The target was an anti-sigma factor antagonist from Bacteroidia.

Target sequence: MNIETKQVNSITIMKLGETNRLYALNANIAKEKMNEFLSQPKSRLIVDFEEISFIDSSGFGALLSALKTSKEHKSFIKLCNINKDVMELIELMQLDSIFDILQDQTACINSFSSVE

Starting nanobody (VHH), numbered sequentially along the chain: QVQLVESGGGVVQPGRSLRLSCAASGFIESIFFAGWYRQAPGKQRELVASIFNIFGFLNYADSVKGRFTISRDNSKNTMYLQMNSLKPEDTAVYYCATLQLSGESGGEYWGQGTQVTVSS

In silico complex, binder last:
Amino acid sequence: MNIETKQVNSITIMKLGETNRLYALNANIAKEKMNEFLSQPKSRLIVDFEEISFIDSSGFGALLSALKTSKEHKSFIKLCNINKDVMELIELMQLDSIFDILQDQTACINSFSSVE
Amino acid sequence: QVQLVESGGGVVQPGRSLRLSCAASGFIESIFFAGWYRQAPGKQRELVASIFNIFGFLNYADSVKGRFTISRDNSKNTMYLQMNSLKPEDTAVYYCATLQLSGESGGEYWGQGTQVTVSS
């Protein structure tokens, strides 16, 4: 797994790449990287799943850990570019009610910028 | 392959209680998510209560909060739904479901359902 990061107006955009899976073999790497940013108060993180077509229980566990960290540190996580198959699992578990999920990076960025 | 069998449904008067059981058998790996869903005639299936294995998250639909309690007995591979203060609106077929989301294989597994009828 390759994790590319960039900054846009004090927002960190993290793209999960070089694999189509977020799963047992790489979930801890993704978890640690997300929590590195989210442990900083008021940090703003966007996670882009454009290349990800499969998430297992370890992958969902990493996302839930990141959400917990964001609530503990009053930081913010948004998810985007989630494909249809993964989104169906998210909706079945009603994780769409606890994660902030938007269409793409631009939508996530705008959702941070439009709070004025 | 996992098989799920619900039991404990029936016909009860409003204000009474029922306890549903969901027994899992077959090839059981680490279960990430387990939940109770219900479907009333002519309605879409809705999630009633769920438990995530990680962090012990419990989730309830607003319509059942304070009345229903989900729990597990891992020694029996059985999940329960305690339904108190039942209302006519709780009348539905109740299904248990589990998600086994492993890197080797995974899937969603559903029971055949158990009828709960709340009427005077």

All structures and binding outcomes described here were predicted by computation rather than measured.

## Position 32 in CDR1

In the Phe32Tyr mutant, the binder's predicted hold on the target was weaker than in the starting design, which remained the reference (the best design so far). Phe32 had rested against target Ser57, Phe60, Leu64 and Met93, whereas the mutant could not be placed reliably on the target. Tyrosine adds only a hydroxyl, so the likely cost was burying a polar group in a largely hydrophobic patch.

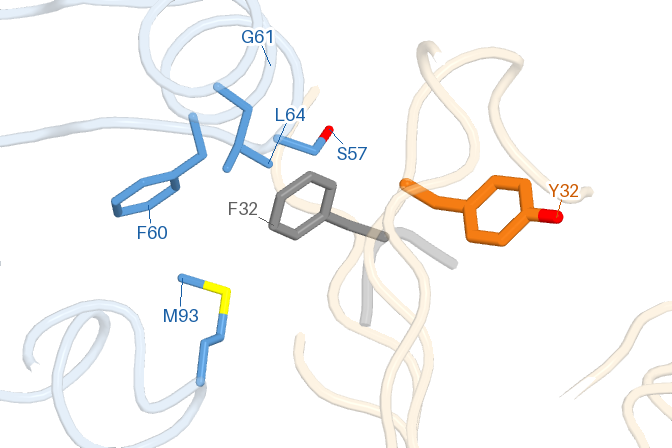
Phe32Tyr near target Ser57, Phe60, Leu64 and Met93, with the old side chain in gray, the new one in orange and target residues in blue. Here and below, any dashes link polar atoms that lie close in one sampled model; the text goes by what most predictions agree on, which may be fewer bonds.

## Position 106 in CDR3

With Gly106Asn, the predicted affinity rose. Glycine had made no stable contact, while asparagine reached Phe54 in a target loop, probably extending the interface by supplying a side chain where there had been none. This mutant became the reference.

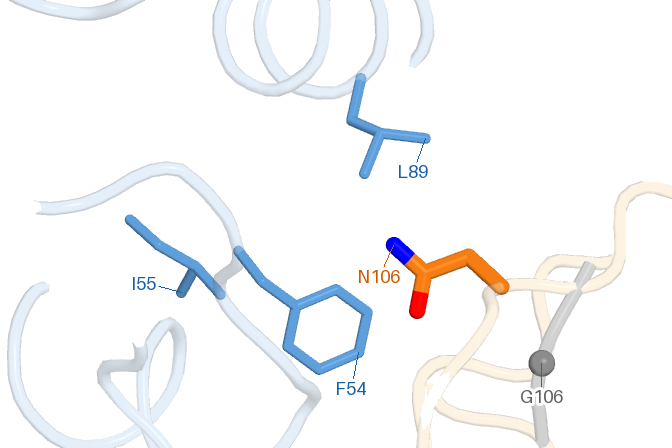
Gly106Asn beside target Phe54, Ile55 and Leu89.

## Positions 33 and 101

Applied to the reference, Phe33Tyr/Leu101Ser favored predicted binding, and both mutations were kept. In CDR1, Tyr33 preserved the ring contact with target Met93. In CDR3, serine gave up the leucine's broad packing against target Asp56, Ser57, Phe60, Leu89 and Met93, but hydrogen-bonded to the Ser57 backbone.

Elsewhere, binder Ile54, Phe55 and Glu104 gained contacts with target Ser57, Gly61 and Arg21, respectively, while binder Phe57 lost target Ile98. The smaller residue may have let the loops settle differently, although neither mutation was tested alone.

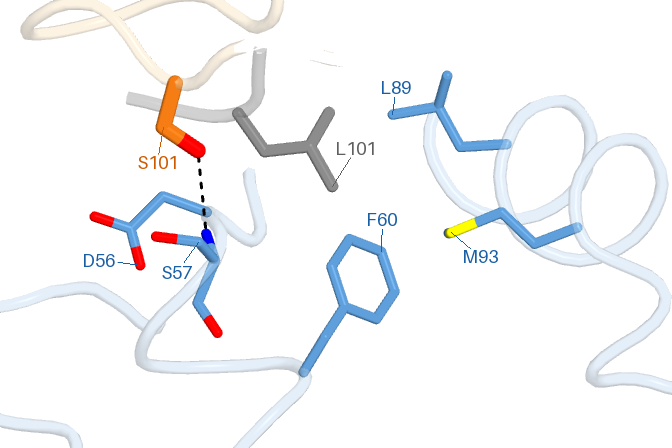
Leu101Ser with target Asp56, Ser57, Phe60, Leu89 and Met93.

## Positions 33 and 108

In the Tyr33Asn/Glu108Gln mutant, the modelled hold on the target was far weaker, and the pair was discarded. Tyr33 had lain against target Met93 and Glu108, in CDR3, against target Leu92, but no dependable binding mode emerged for the mutant. Loss of the aromatic cover over the methionine was a plausible cause, though Gln108 may have contributed.

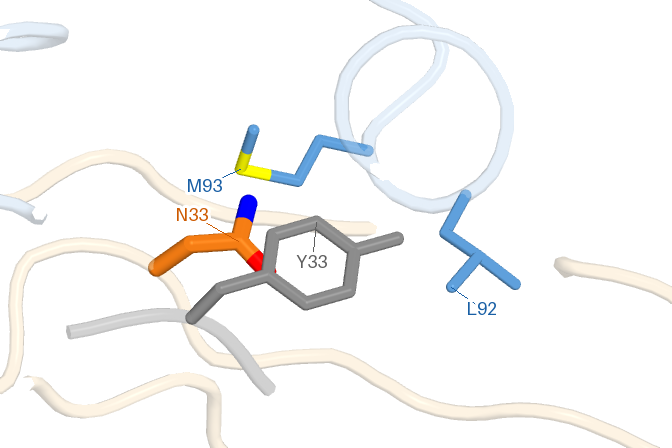
Tyr33Asn next to target Leu92 and Met93.

## Position 99 in CDR3

With Leu99Ile, the computed affinity fell, so the reference kept its leucine. Both isomers touched Leu89, Leu92 and Met93 on a target helix, and the contacts therefore did not explain the loss. Branching closer to the backbone may have made the fit less comfortable.

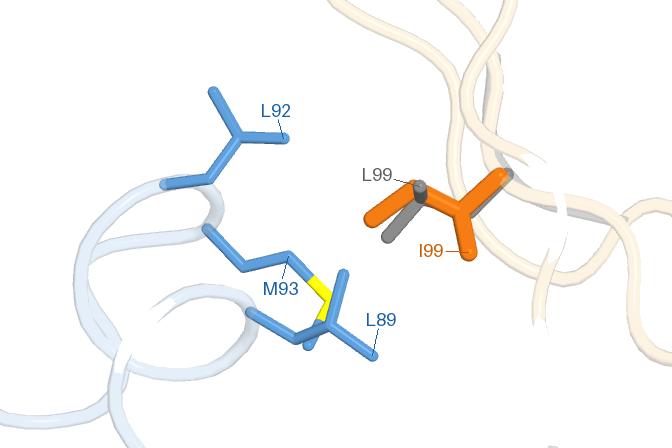
Leu99Ile against target Leu89, Leu92 and Met93.

## Positions 33 and 52

Tyr33Ile/Phe52Met strongly disfavored predicted binding and was not retained. Tyr33 had contacted target Met93, and Phe52 in CDR2 had covered target Phe60, Leu64 and Met93; the mutant complex was too uncertain to interpret. Both replacements were nonpolar, which suggested that hydrophobicity alone was insufficient and that shape mattered at one or both positions.

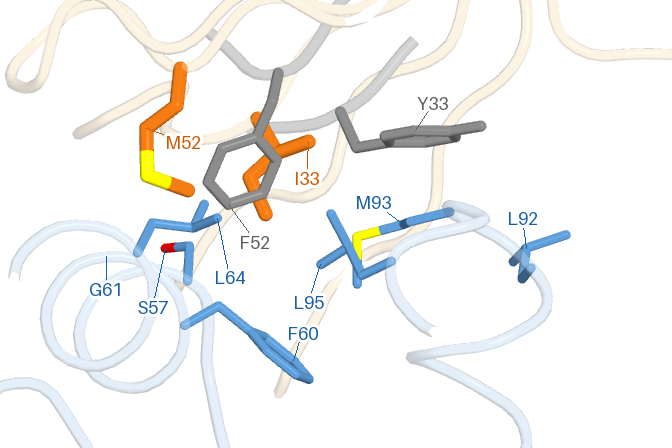
Tyr33Ile/Phe52Met near target Phe60, Leu64, Leu92 and Met93.

## Positions 32, 52, 55 and 99

In the Phe32Trp/Phe52Ile/Phe55Val/Leu99Ile mutant, the binder was predicted to hold the target more strongly, and all four mutations were carried forward. Phe32 had by now been touching only target Ser57 and Phe60, and the larger indole added Asp56 and Met93.

Meanwhile, the CDR2 side chains shrank. Ile52 kept target Met93 but released Phe60 and Leu64, and Val55 kept target Gly61 but released Leu64 and Ser65. Binder Phe57 gained target Leu95, and Ile99 retained the leucine's partners. Since Leu99Ile alone had been unfavorable, the gain probably came from redistributing bulk among the other three positions.

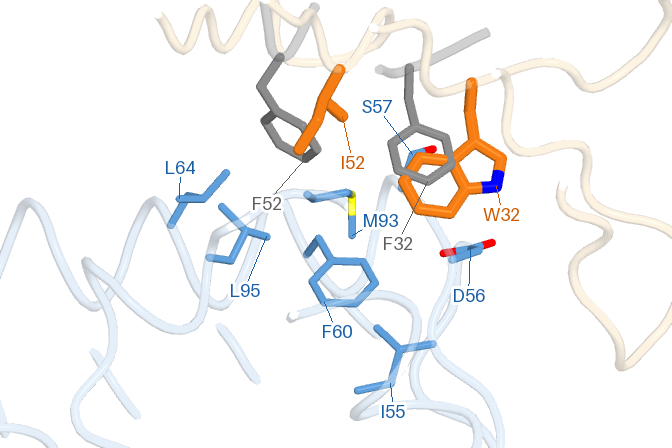
Phe32Trp/Phe52Ile with target Asp56, Ser57, Phe60, Leu64 and Met93.

## Positions 54, 104 and 108

With Ile54Asp/Glu104Tyr/Glu108Val, the predicted affinity rose, giving a new reference. Asp54 in CDR2 lost the isoleucine's contact with target Ser57. In CDR3, Tyr104 stayed against target Arg21 without the former salt bridge, and Val108 stayed against target Leu92. An aromatic ring can stack on arginine, and valine suits a leucine neighbor better than a carboxylate does, but the individual contributions were not separated.

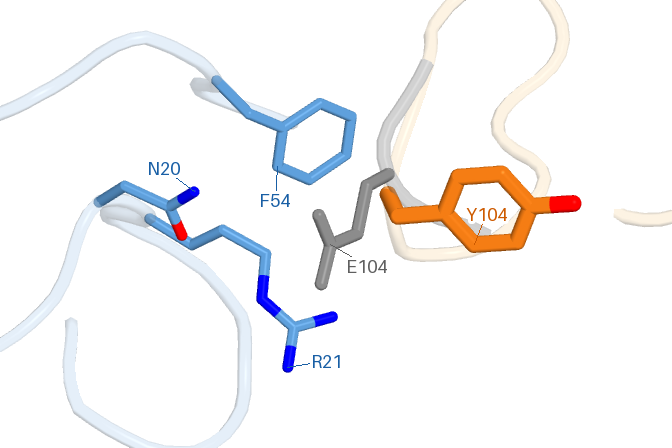
Glu104Tyr beside target Asn20, Arg21 and Phe54.

## Positions 57 and 101

Applied to this reference, Phe57Val/Ser101Met disfavored modelled binding and was dropped. Binder Phe57 in CDR2 had spanned target Leu64, Leu95 and Ile98, none of which valine held. Ser101 had only grazed target Phe54, whereas methionine reached target Asp56, Ser57 and Phe60.

Binder Asn59 and Tyr104 gained hydrogen bonds to target Gln94 and Arg21, respectively, but Trp32 lost target Asp56 and Ile52 lost target Ser57 and Met93. The valine may have left a hydrophobic patch uncovered, and the methionine may have displaced its neighbors.

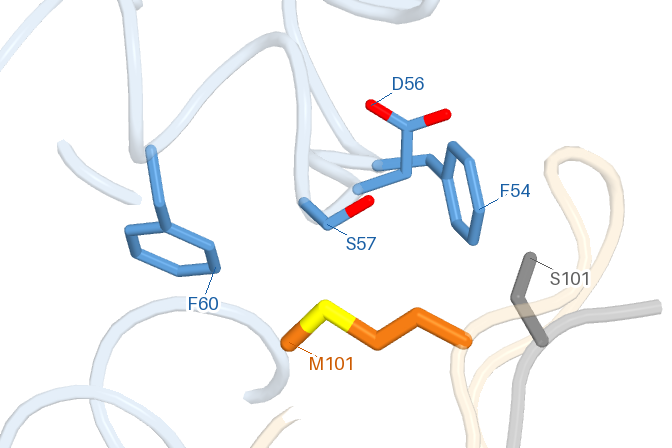
Ser101Met near target Phe54, Asp56, Ser57 and Phe60.

## Positions 33, 55 and 104

In the Tyr33Gly/Val55Ala/Tyr104Thr mutant, the expected hold on the target was weaker, and the reference stood. Gly33 no longer engaged target Met93, while Ala55 and Thr104 merely brushed the target around Gly61 and Arg21, respectively. Binder Trp32 gained target Leu89, and binder Ser50 met target Met93 and hydrogen-bonded to its backbone, but this apparently did not make up for trimming three side chains.

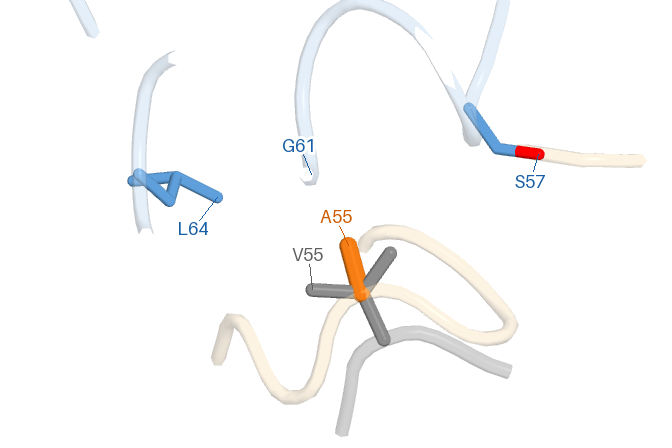
Val55Ala opposite target Ser57, Gly61 and Leu64.

## Positions 28 and 107

With Ile28Thr/Gly107Ser, the computed affinity stayed about where it was, and neither mutation was adopted. These CDR1 and CDR3 positions made no lasting contact with the target before or after, which probably accounted for their tolerance.

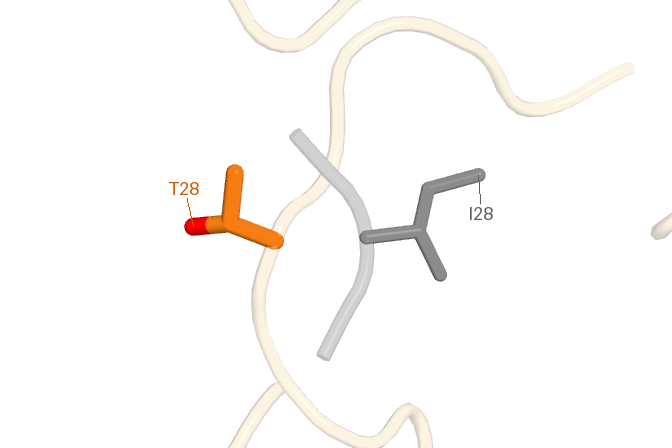
Ile28Thr, with no target residue near enough to be drawn.

## Positions 52 and 99

Ile52Phe/Ile99Val disfavored predicted binding and was set aside. The restored Phe52 kept target Met93 and exchanged target Ser57 for Leu95, with which binder Phe57 lost contact. Val99 retained target Leu89 but fell short of Leu92 and Met93. Competition between the two CDR2 rings, thinner coverage of the target helix, or both could have been responsible.

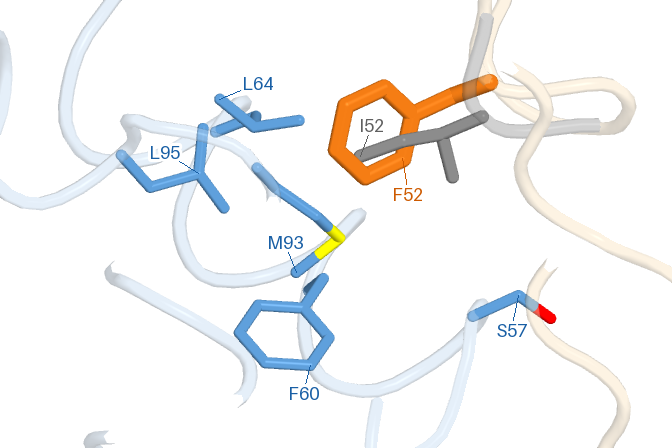
Ile52Phe among target Ser57, Phe60, Leu64, Met93 and Leu95.

## Positions 30 and 53

In the Ser30Thr/Asn53Ile mutant, the modelled hold on the target was stronger, and this design became the reference. Position 30 in CDR1 had no stable contact with either side chain, and Ile53 in CDR2 lost the asparagine's marginal approach to target Ser57. The contacts thus offered no explanation, although β-branched residues might have influenced loop conformation.

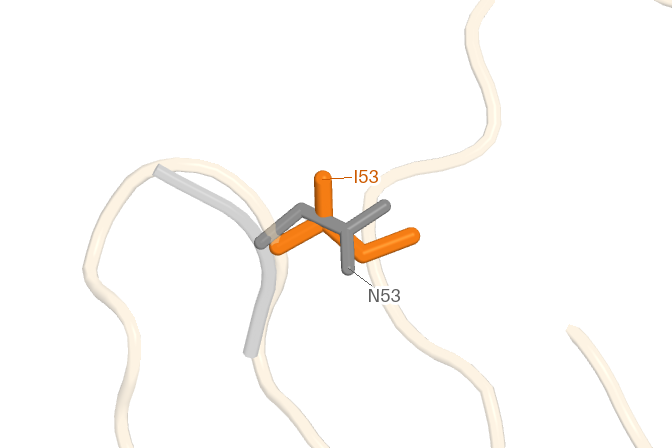
Asn53Ile, with no target residue within drawing distance.

## Positions 52 and 106

With Ile52Tyr/Asn106Phe, the predicted affinity fell sharply, and both mutations were rejected. Position 52 shifted from target Ser57 and Met93 to Leu64 and Leu95. Phe106 kept target Phe54 and Leu89 and added packing against Ile55 and Asp56, but lacked the asparagine's hydrogen bond to the target Ile55 backbone.

Binder Trp32, Tyr37 and Phe57 also lost their packing against target Asp56, Leu92 and Leu95, respectively. Such scattered losses suggested that the added bulk had disturbed the seating of the whole binder.

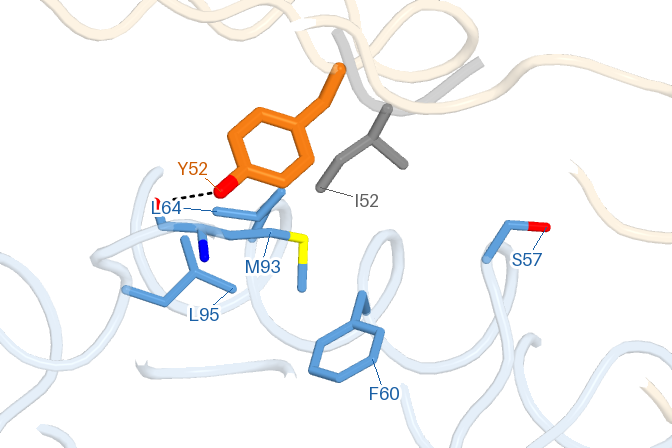
Ile52Tyr with target Ser57, Phe60, Leu64, Met93 and Leu95.

## Arginine at position 59

Applied to the reference, Asn59Arg was roughly neutral for predicted binding and was not kept. The CDR2 asparagine had only skimmed target Met93 and Gln94. Arginine hydrogen-bonded to both backbones and to target Ser97, and lay along Gln94. The cost of desolvating and ordering a long, charged side chain may have cancelled these gains.

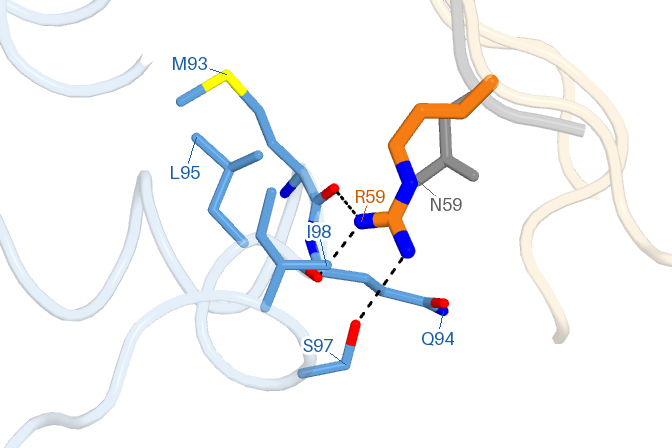
Asn59Arg alongside target Met93, Gln94 and Ser97.

## Positions 32, 33 and 104

In the Trp32Phe/Tyr33Phe/Tyr104Glu mutant, which restored three starting residues, the computed hold on the target was weaker, so the reference was unchanged. Phe32 kept target Asp56, Ser57 and Phe60 but lost Met93, which binder Phe33 still touched. Glu104 made only glancing contact with target Arg21 and Phe54. The contacts pointed to positions 32 and 104, without excluding a role for the Tyr33 hydroxyl.

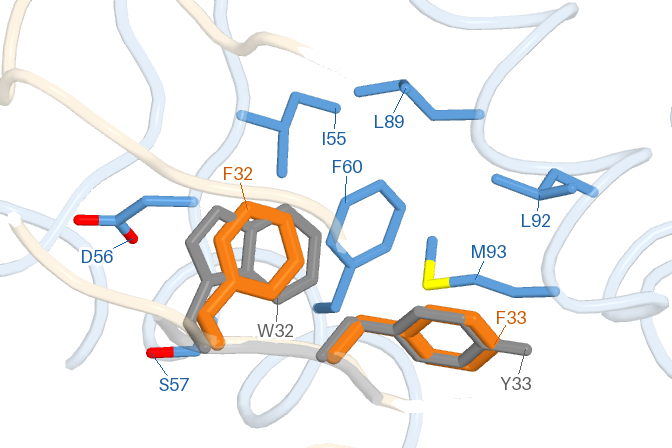
Trp32Phe/Tyr33Phe near target Asp56, Ser57, Phe60 and Met93.

## Histidine at position 59

With Asn59His, the expected affinity remained much the same, and asparagine was retained. Histidine replaced a faint contact with a hydrogen bond to target Gln94. As with arginine, polar bonding here seemed to offer little over bonding to water.

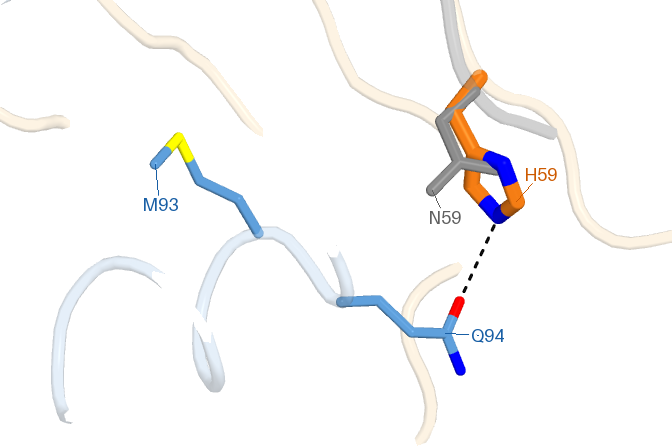
Asn59His beside target Met93 and Gln94.

## Positions 29, 34 and 104

Glu29Gln/Ala34Met/Tyr104Arg was approximately neutral for modelled binding and was not carried forward. Neither CDR1 position engaged the target before or after. Arg104 replaced the tyrosine's packing with a positive charge close to target Arg21. Solvent may have screened the repulsion, or the other mutations may have offset it.

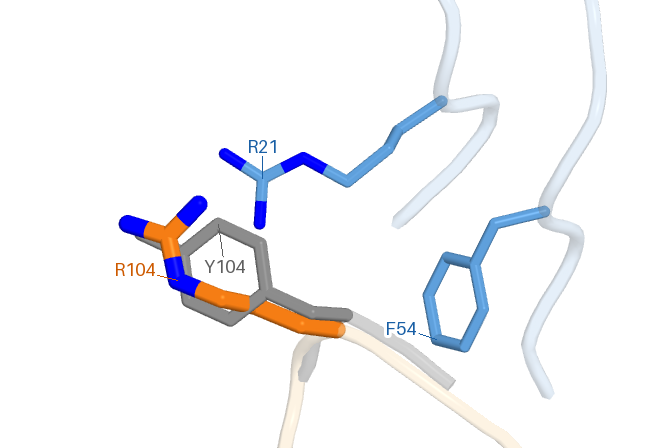
Tyr104Arg next to target Arg21 and Phe54.

## Positions 32 and 103

In the Trp32Thr/Gly103Tyr mutant, the predicted hold on the target was far weaker, and the pair was discarded. Threonine kept only target Ser57, giving up Asp56, Phe60 and Met93. Tyr103 in CDR3 preserved the backbone hydrogen bond to target Arg21 and added contact with target Tyr23. Binder Tyr33 gained target Leu92, while binder Phe57 lost target Leu95. Removal of the indole was the likelier cause, though the glycine's flexibility may also have mattered.

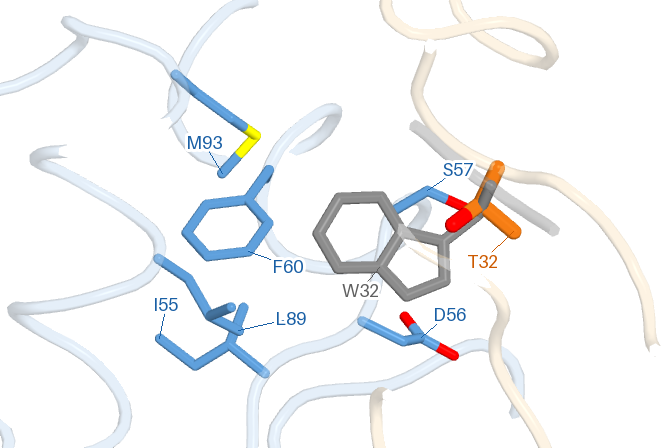
Trp32Thr with target Asp56, Ser57, Phe60 and Met93.

## The resulting design and the target's preferences

The best design overall was the reference established by Ser30Thr/Asn53Ile, which was predicted to bind far better than the starting nanobody, with a confidently modelled interface.

Final sequence: QVQLVESGGGVVQPGRSLRLSCAASGFIETIWYAGWYRQAPGKQRELVASIIIDVGFLNYADSVKGRFTISRDNSKNTMYLQMNSLKPEDTAVYYCATIQSSGYSNGVYWGQGTQVTVSS

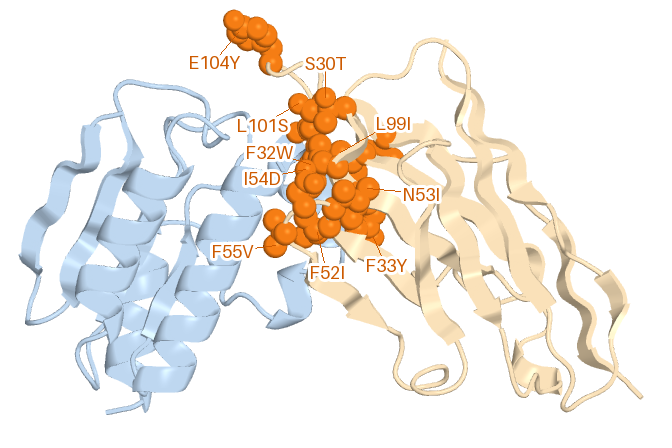
The whole final complex, with the target in pale blue, the binder in pale orange and side chains that differ from the start as orange spheres.

The predictions favored a binder that covered the target's hydrophobic helices around Phe60, Leu92 and Met93. Binder Trp32 and Tyr33 supplied aromatic surface over target Met93, Phe57 bridged target Leu64, Leu95 and Ile98, and a leucine-sized aliphatic residue at 99 spanned target Leu89, Leu92 and Met93. Binder Val108 and the framework residues Tyr37 and Trp110 surrounded target Leu92, with Tyr37 also bonding to its backbone.

Around this core, the favored combinations had compact side chains: Ile52, Val55 and Ser101. Along the target's loops, they placed binder Asn106 against target Phe54 and the Ile55 backbone, and Gly103 and Tyr104 at target Arg21, although position 104 also tolerated arginine in one combination.

The predictions disfavored tyrosine at binder position 32, as well as combinations that removed the ring at 32, 33 or 57, shortened 99, or returned bulk to 52 or 101, although most of these mutations were not isolated. Extra hydrogen bonds from position 59 brought no clear predicted benefit, so well-fitted nonpolar coverage appeared to matter more than simply adding contacts.